Variants of a minibinder against a bacterial CoA-binding protein

The target is a bacterial CoA-binding protein: MTMSTEKDVSVVILGLSDDPSRYAYKAAQRLKDSSYNNVKGVHPSAKPVLGFPVVQSLADIKDPIHTLTIYLNPTKIDPLFEAVLKAKPKRIIFNPGTEHPTLMRIAKQKGIQVIEACTLVLLASKQF

The starting minibinder is: SMTEEEFVEYMLETALDLVKQLKEDGDERGLRALYRMIKKQLRHVFEGEVAEEAIEEFRRRMNQ

In silico complex, binder last:
């Protein structure tokens, strides 16, 4: 069963910095190359990446979020619990090394789809 | 539009690039998580022996 994602859905990359060596940057590039047009980053630097806007805090994103893809290690996720749950995305993707069992459990309880997956591979397989 | 074999290869190439980076970082936990995730993603996308052959090929290549 093929799951085709609309290119207009809102995608937020948590941990997107302007550093091409980072996985989050590579994900932003792959999203752009795949014609996803509604992409935003969250990073304290608030520096745009690949033409996508980047805000300092998840709370600064006022529009509904379809996909939140996390590129932060678990210790950096700890202070963001309330913001993530308040944002209530349709789904959260925990990339390799970002798995946070407590947040994953609570998000599932609140009806948020939780996926442990590599975003780059989801995009490569057209399963994003 | 890609064929099934092209999708498999594209997924593997993408995953192997990440393997290279995680090895350079010495991130053993990340490597184990990546392997687990790739297995699950391949089994989600492909059926039966296609998935299992792709997983074996990934394992073979990641150990090179």
């Amino acid at each position: 069963m093929t799951m085709s994602t609309e290119k207009d859905v809102s995608v937020v990359i948590l941990g997107l910095s302007d550093d091409p060596s980072r996985y989050a940057y590579k994900a932003a590039q792959r999203l752009k190359d795949s014609s996803y047009n509604n992409v935003k980053g969250v990073h304290p630097s608030a520096k745009p990446v690949l033409g996508f806007p980047v805000v300092q805090s998840l709370a600064d994103i006022k529009d509904p979020i379809h996909t939140l893809t996390i590129y932060l290690n678990p210790t950096k996720i700890d202070p963001l619990f309330e913001a993530v749950l308040k944002a209530k995305p349709k789904r959260i993707i925990f990339n390799p090394g970002t798995e946070h069992p407590t947040l994953m459990r609570i998000a599932k309880q609140k009806g948020i789809q939780v996926i442990e997956a590599c975003t780059l591979v989801l995009l490569a397989s057209k399963q994003f | 539009s890609m064929t099934e074999e092209e999708f498999v290869e594209y997924m593997l190439e993408t995953a192997l690039d990440l393997v290279k980076q995680l090895k350079e970082d010495g991130d053993e936990r990340g490597l184990r998580a990546l392997y687990r995730m790739i297995k699950k993603q391949l089994r989600h996308v492909f059926e039966g022996e296609v998935a299992e052959e792709a997983i074996e090929e990934f394992r073979r290549r990641m150990n090179q």

Every structure and binding effect described here is a computed prediction, and none has been measured.

1. Q: The starting binder, our first working design, has no reliable pose on the target, so we cannot say what its residues touch. Put lysine in place of Met11 and tyrosine in place of Gln21, both in its first helix. Is this variant affinity-enhancing, affinity-reducing or neutral? A: Affinity-reducing, by prediction, and the pose remains uncertain. Lysine brings a charge where methionine is nonpolar, which may be costly, but its effect cannot be separated from the tyrosine's. Neither mutation is kept.

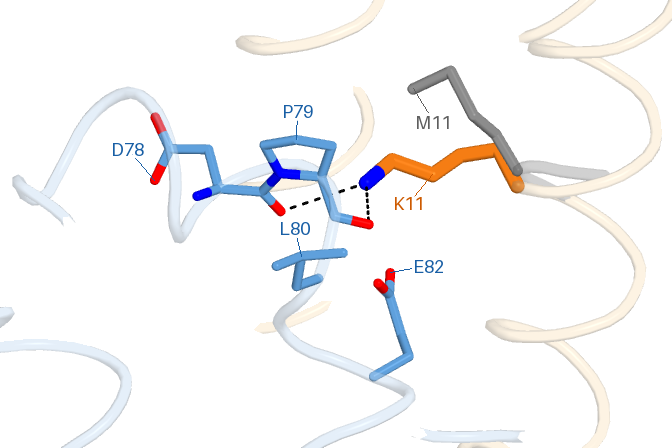
Lysine (orange) in place of Met11 (gray), with target Asp78, Pro79, Leu80 and Glu82 (blue) and the old binder laid onto the new pose. The close-ups each come from a single predicted structure, whose polar contacts are dashed; a bond that most other predictions lack is treated as absent in the text.

2. Q: Back on the starting binder, does glutamate in place of Asp25 in the first helix, with tryptophan in place of Gln41 in the second, raise binding? A: It doesn't; predicted binding falls, and we drop both. No dependable pose emerges. The glutamate only lengthens an acidic side chain, so the bulky tryptophan is perhaps the likelier cause.

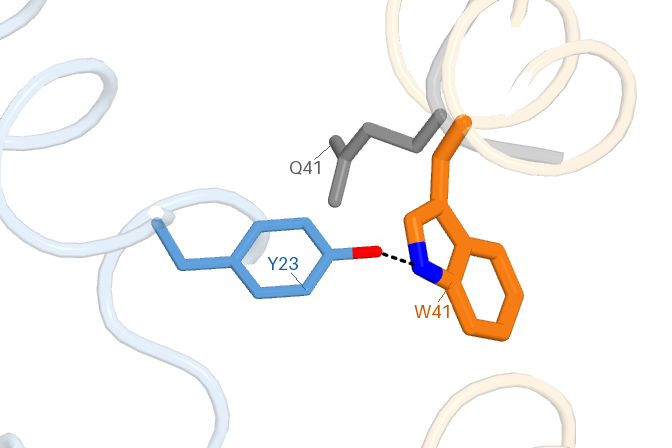
Tryptophan in place of Gln41, with target Tyr23 and the old binder overlaid on the new pose.

3. Q: With tryptophan in place of the binder's Thr14, in the first helix, and valine in place of Gln41, does binding go down? A: Yes, it is predicted to, so the working design stays. Two polar side chains become hydrophobic, but without a trustworthy pose there are no contacts to explain the loss.

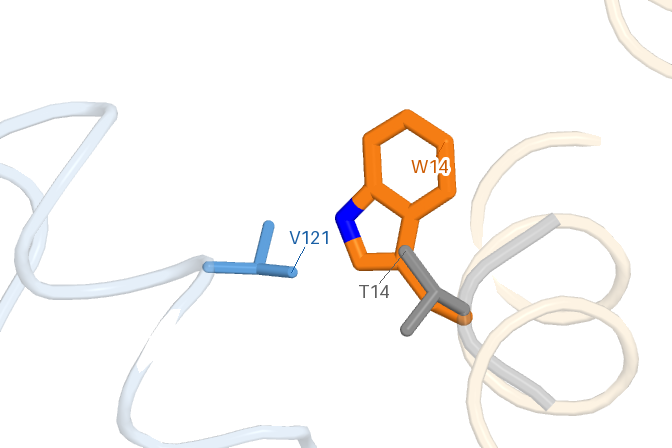
Tryptophan in place of Thr14, with target Val121 and the old binder overlaid on the new pose.

4. Q: Does glutamate in place of Gln21, with leucine in place of Gln41, reduce the binder's affinity? A: Yes, modelled affinity decreases, and the pair is set aside. The binder's placement is still unresolved. One neutral amide becomes an acid and the other a hydrocarbon, and either change could be responsible.

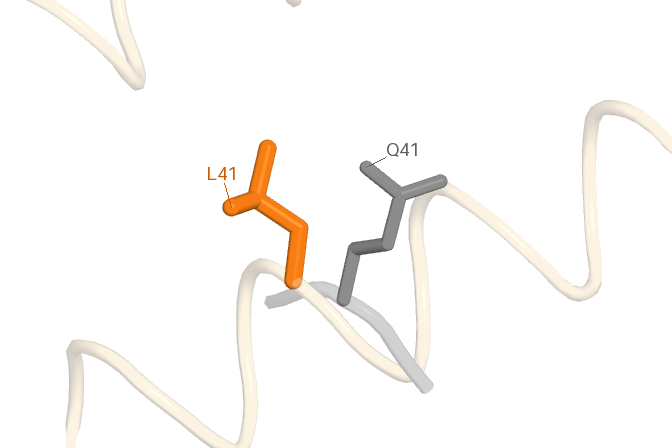
Leucine in place of Gln41, with the old binder overlaid on the new pose and no target residue close enough to draw.

5. Q: In the binder's second helix, put tryptophan in place of Gly30 and alanine in place of Met37. How would you classify the effect on affinity? A: As a predicted reduction, again without a settled pose, and we keep neither. Tryptophan may crowd a spot where glycine needs little room, while alanine gives up most of methionine's packing surface.

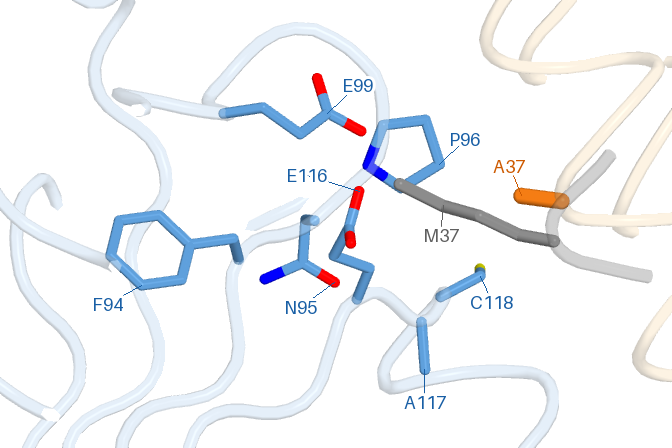
Alanine in place of Met37, with target residues including Pro96, Glu116, Ala117 and Cys118.

6. Q: Say whether binding rises with tryptophan in place of Tyr10 and lysine in place of Ile38, one in each of those binder helices. A: It doesn't; computed binding drops, and the working design stands. The pose is too doubtful to read, though lysine would be costly if position 38 lies somewhere buried.

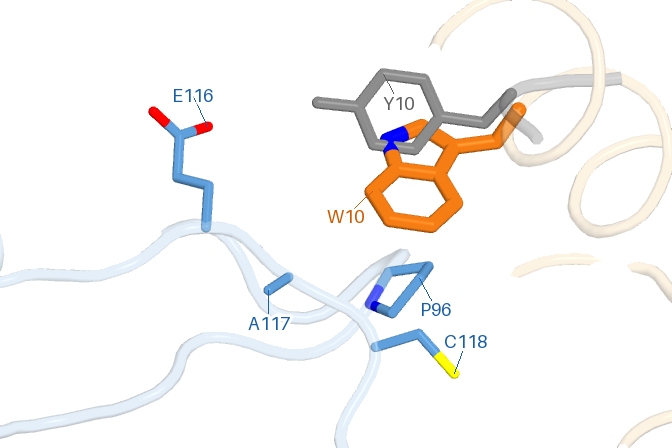
Tryptophan in place of Tyr10, with target Pro96, Glu116, Ala117 and Cys118 and the old binder overlaid on the new pose.

7. Q: Suppose the binder has methionine in place of both Ala15, in the first helix, and Arg36, in the second. Does binding go down? A: Yes, in the prediction it does, and both are discarded. No contacts can be trusted here. Added bulk at 15 or the lost positive charge at 36 might account for it.

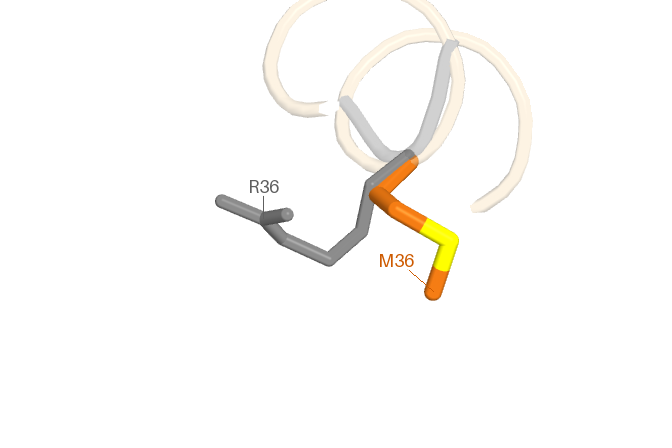
Methionine in place of Arg36, with the old binder overlaid on the new pose and no target residue near enough to show.

8. Q: Does tyrosine in place of Phe7, early in the first helix, with phenylalanine in place of Gln41, reduce the binder's affinity? A: Yes, affinity is expected to decrease, so neither stays. One ring gains a hydroxyl and an amide gives way to a ring, but the uncertain pose cannot tell us which matters.

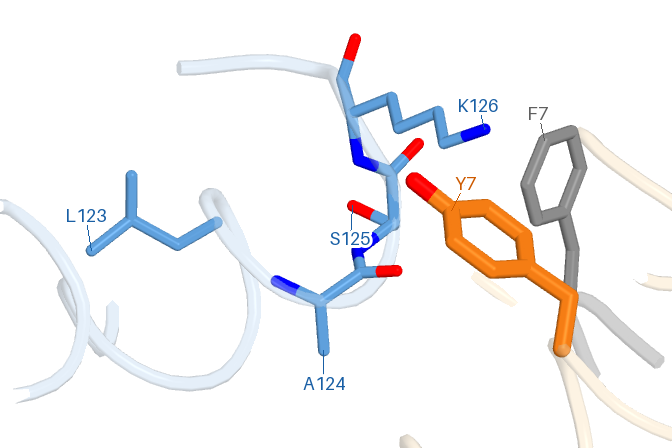
Tyrosine in place of Phe7, with target Leu123, Ala124, Ser125 and Lys126.

9. Q: Classify the binder with leucine in place of Tyr10 and isoleucine in place of Gln41: enhanced affinity, reduced, or unchanged? A: Reduced, as modelled, and we leave it behind. Both mutations remove side-chain hydrogen bonding groups, a possible cause that we cannot check without a credible pose.

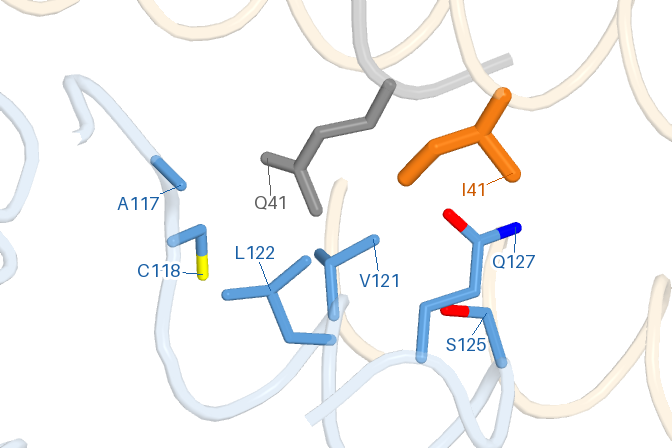
Isoleucine in place of Gln41, with target residues including Cys118, Val121, Leu122 and Ser125.

10. Q: Does aspartate in place of Thr14, with phenylalanine in place of Leu34 in the binder's second helix, raise binding? A: No, it lowers predicted binding, and the working design is unchanged. The pose stays unclear. Aspartate may put a charge where water cannot easily reach, or the ring may fit less well than leucine.

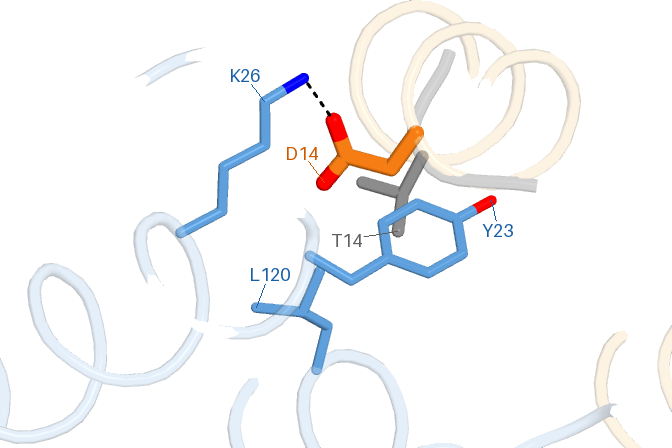
Aspartate in place of Thr14, with target Tyr23, Lys26 and Leu120 and the old binder overlaid on the new pose.

11. Q: After the binder takes tryptophan in place of Tyr10 and alanine in place of Met11, does binding fall? A: Yes, computed binding falls, and neither mutation is retained. Enlarging one side chain while shrinking its neighbour could make packing uneven, though there is no firm pose to confirm that.

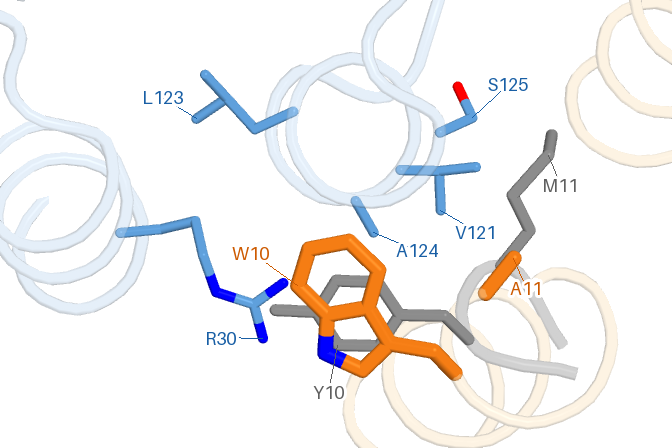
Tryptophan in place of Tyr10 and alanine in place of Met11, with target residues including Arg30, Ala124 and Ser125.

12. Q: Does isoleucine in place of Met11, with methionine in place of Ile38, reduce the starting binder's affinity? A: No, predicted affinity increases, and this variant becomes the working design. We can now read a pose: binder Ile11 rests against target Ser125, and binder Met38 against Val121 in the same target helix. Both sites stay hydrophobic while a branched and a flexible side chain trade places, which suggests a better fit of shape. The credit belongs to the pair.

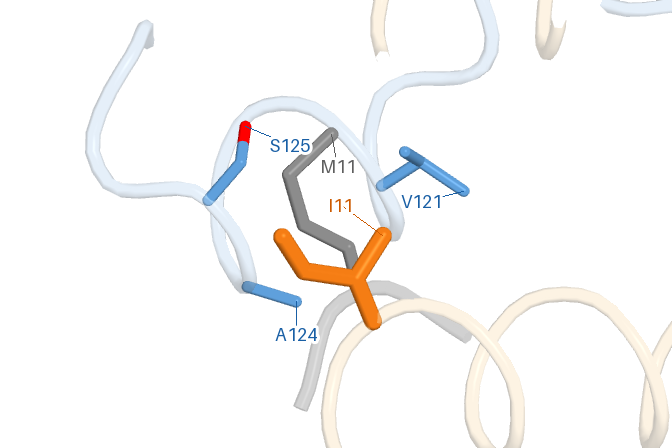
Isoleucine in place of Met11, with target Val121, Ala124 and Ser125.

13. Q: In the working design's second helix, Ala33 touches target Pro96, while Gln41 lies against target Val121 and Leu122 and hydrogen bonds to the backbone of target Cys118. How would you classify serine in place of Ala33 with asparagine in place of Gln41? A: As strongly affinity-enhancing in the prediction, and both are carried forward. Binder Ser33 keeps the proline contact and adds a hydrogen bond to target Glu99. Binder Asn41 still meets target Val121, gives up the other contacts, and hydrogen bonds to target Ser125. Short polar side chains seem well matched to these partners, though either mutation could supply most of the gain.

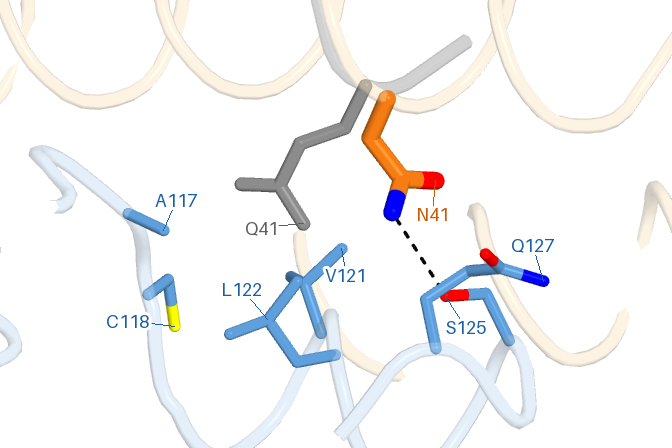
Asparagine in place of Gln41, with target residues including Cys118, Val121, Leu122 and Ser125.

14. Q: Binder Phe7 leans on target Ser125, and binder Asn41 bonds to that serine while touching target Val121. With tyrosine in place of both Phe7 and Asn41, does binding go down? A: Yes, predicted binding drops sharply, and the working design stays. The variant has no reliable pose. A large ring at 41 probably cannot reproduce the short amide's hydrogen bond, although the new hydroxyl at 7 may also interfere.

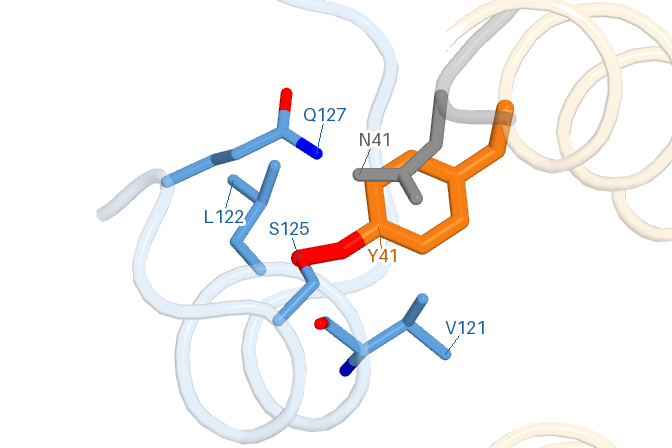
Tyrosine in place of Asn41, with target Val121, Leu122, Ser125 and Gln127.

15. Q: Binder Thr14 sits against target Leu120 and Ala124, on the helix where binder Asn41 meets Val121 and Ser125. Does isoleucine in place of Thr14, with glutamine in place of Asn41, reduce affinity? A: Yes, modelled affinity decreases, and neither is adopted. Binder Ile14 retains only the leucine contact. Binder Gln41 touches target Ala117 and Val121 and bonds to the Cys118 backbone instead of Ser125, while binder Met37 gains contacts with target Asn95 and Glu99. The new contacts apparently do not make up for those lost, but we cannot assign the loss to one mutation.

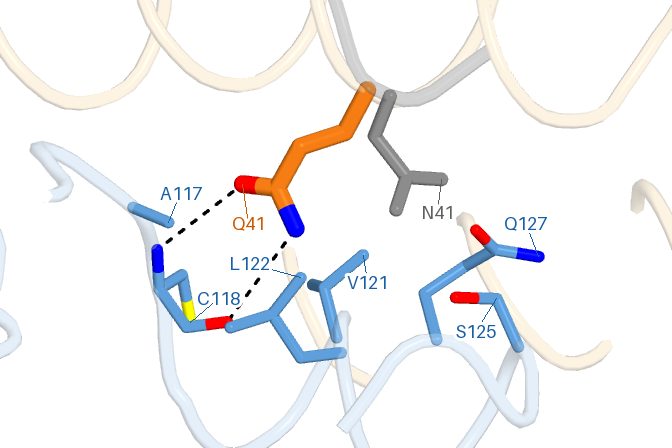
Glutamine in place of Asn41, with target residues including Ala117, Cys118, Val121 and Ser125.

16. Q: Binder Ile11 touches target Ser125, and binder Met37 nestles among target Pro96, Glu116, Ala117 and Cys118. Is tyrosine in place of Ile11, with leucine in place of Met37, affinity-enhancing, affinity-reducing or neutral? A: Strongly affinity-reducing, by prediction, so we keep the working design. The variant cannot be placed with confidence. Leucine is hydrophobic too, but may lack methionine's reach and flexibility, and tyrosine may be too large for position 11.

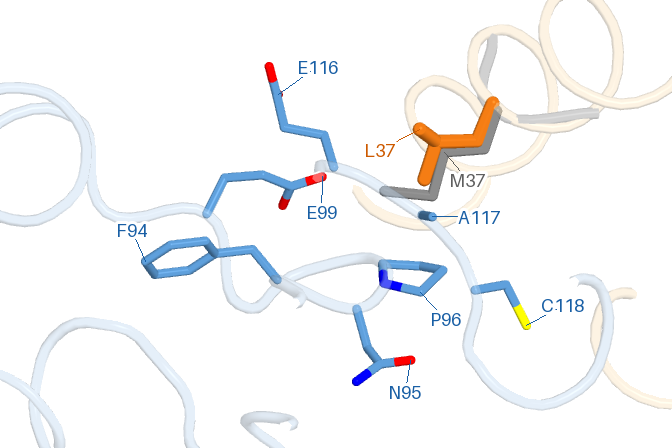
Leucine in place of Met37, with the variant laid onto the earlier pose beside target residues including Pro96, Glu116, Ala117 and Cys118.

17. Q: Binder Asn41 engages target Val121 and Ser125, and a turn further on, binder His44 both touches and hydrogen bonds to target Gln127. Say whether phenylalanine in place of Asn41, with valine in place of His44, raises binding. A: It doesn't; computed binding is far lower, and both are dropped. Binder Phe41 lies against target Val121, Leu122, Ser125 and Gln127 without a hydrogen bond, and binder Val44 makes no lasting contact. Elsewhere, binder Tyr10 loses its bond to target Arg30, and binder Val45 loses touch with target Gln127. Broader packing seems a poor trade for these polar links.

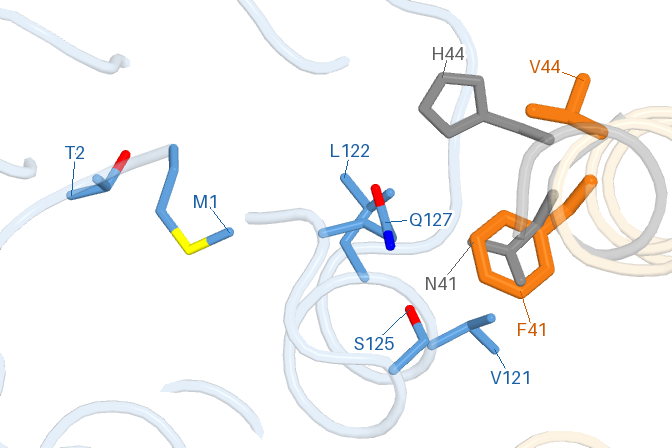
Phenylalanine in place of Asn41 and valine in place of His44, with target residues including Val121, Leu122, Ser125 and Gln127.

18. Q: Binder Met37 lies in the patch around target Pro96 and Glu116, and binder His44 bonds to target Gln127. With glutamate in place of both Met37 and His44, does binding go down? A: Yes, it is predicted to fall steeply, and the working design stands. No dependable pose remains. Glutamate at 37 would bring a negative charge close to target Glu116 and Glu99, so repulsion and lost packing are plausible causes, though position 44 may contribute.

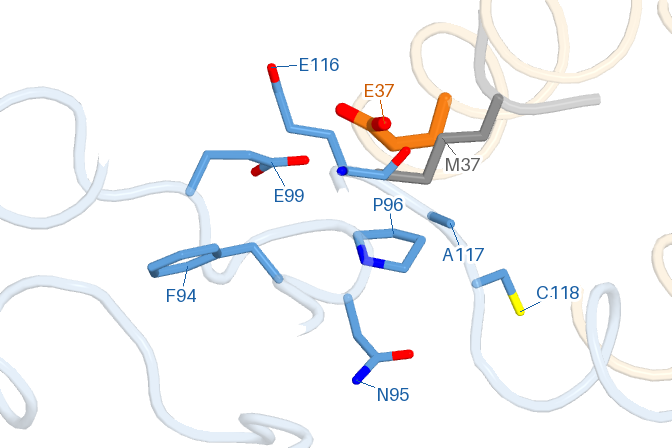
Glutamate in place of Met37, with target residues including Pro96, Glu99 and Glu116.

19. Q: Leu18, in the binder's first helix, contacts target Tyr23 and Leu120, and binder His44 rests on and bonds to target Gln127. Does valine in place of Leu18, with asparagine in place of His44, reduce affinity? A: No, predicted affinity increases, and both join the working design. Binder Val18 keeps target Tyr23 and exchanges Leu120 for Cys118. Binder Asn44 preserves the hydrogen bond without the packing, and binder Phe7 gains a contact with target Lys126. The smaller side chains may let the helices seat more comfortably, though their separate effects are unknown.

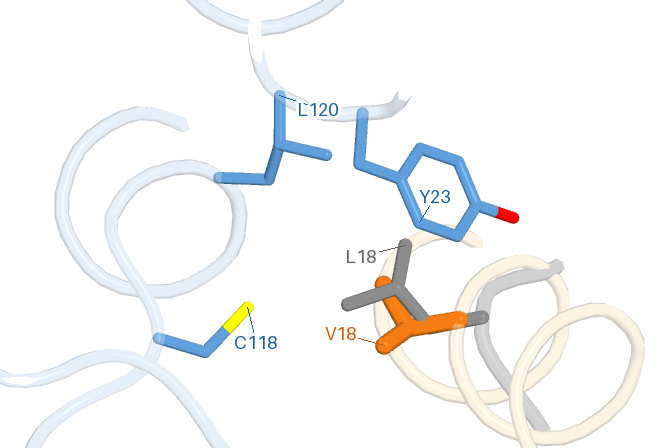
Valine in place of Leu18, with target Tyr23, Cys118 and Leu120.

The best design overall is variant 19, which carries Ile11, Val18, Ser33, Met38, Asn41 and Asn44. It has a confidently modelled interface and is predicted to bind far better than the start.

Its sequence is: SMTEEEFVEYILETALDVVKQLKEDGDERGLRSLYRMMKKNLRNVFEGEVAEEAIEEFRRRMNQ

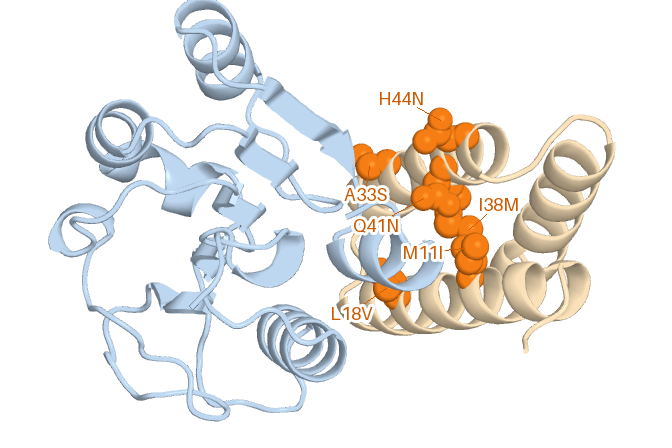
The whole final complex, with the target pale blue, the binder pale orange and the side chains that differ from the start as orange spheres.

What, then, does this target want from a binder? Along the target helix from Leu120 to Ser125, the predictions favor closely fitted, mostly nonpolar packing. Binder Phe7 and Ile11 meet target Ser125, binder Thr14 meets target Leu120 and Ala124, and binder Met38 meets target Val121. Nearby, they favor a compact valine at binder position 18, which joins binder Gln21 against target Tyr23. Binder Leu34 covers target Pro96, and a flexible methionine at 37 spans target Pro96, Glu116 and Ala117.

Around this packing, the predictions favor polar side chains that each have a partner. Short ones suit binder positions 33, 41 and 44, where serine and the two asparagines bond to target Glu99, Ser125 and Gln127 respectively. Binder Tyr10 bonds to target Arg30. Binder Arg29 and Arg36 form salt bridges with target Glu99, and the latter also pairs with target Glu116.

The predictions disfavor variants with aromatic or aliphatic side chains at binder position 41, with alanine, leucine or glutamate in place of Met37, or with a charge at packing positions 11, 14 and 38. Because every mutation is tested alongside another, these preferences describe combinations more securely than single residues.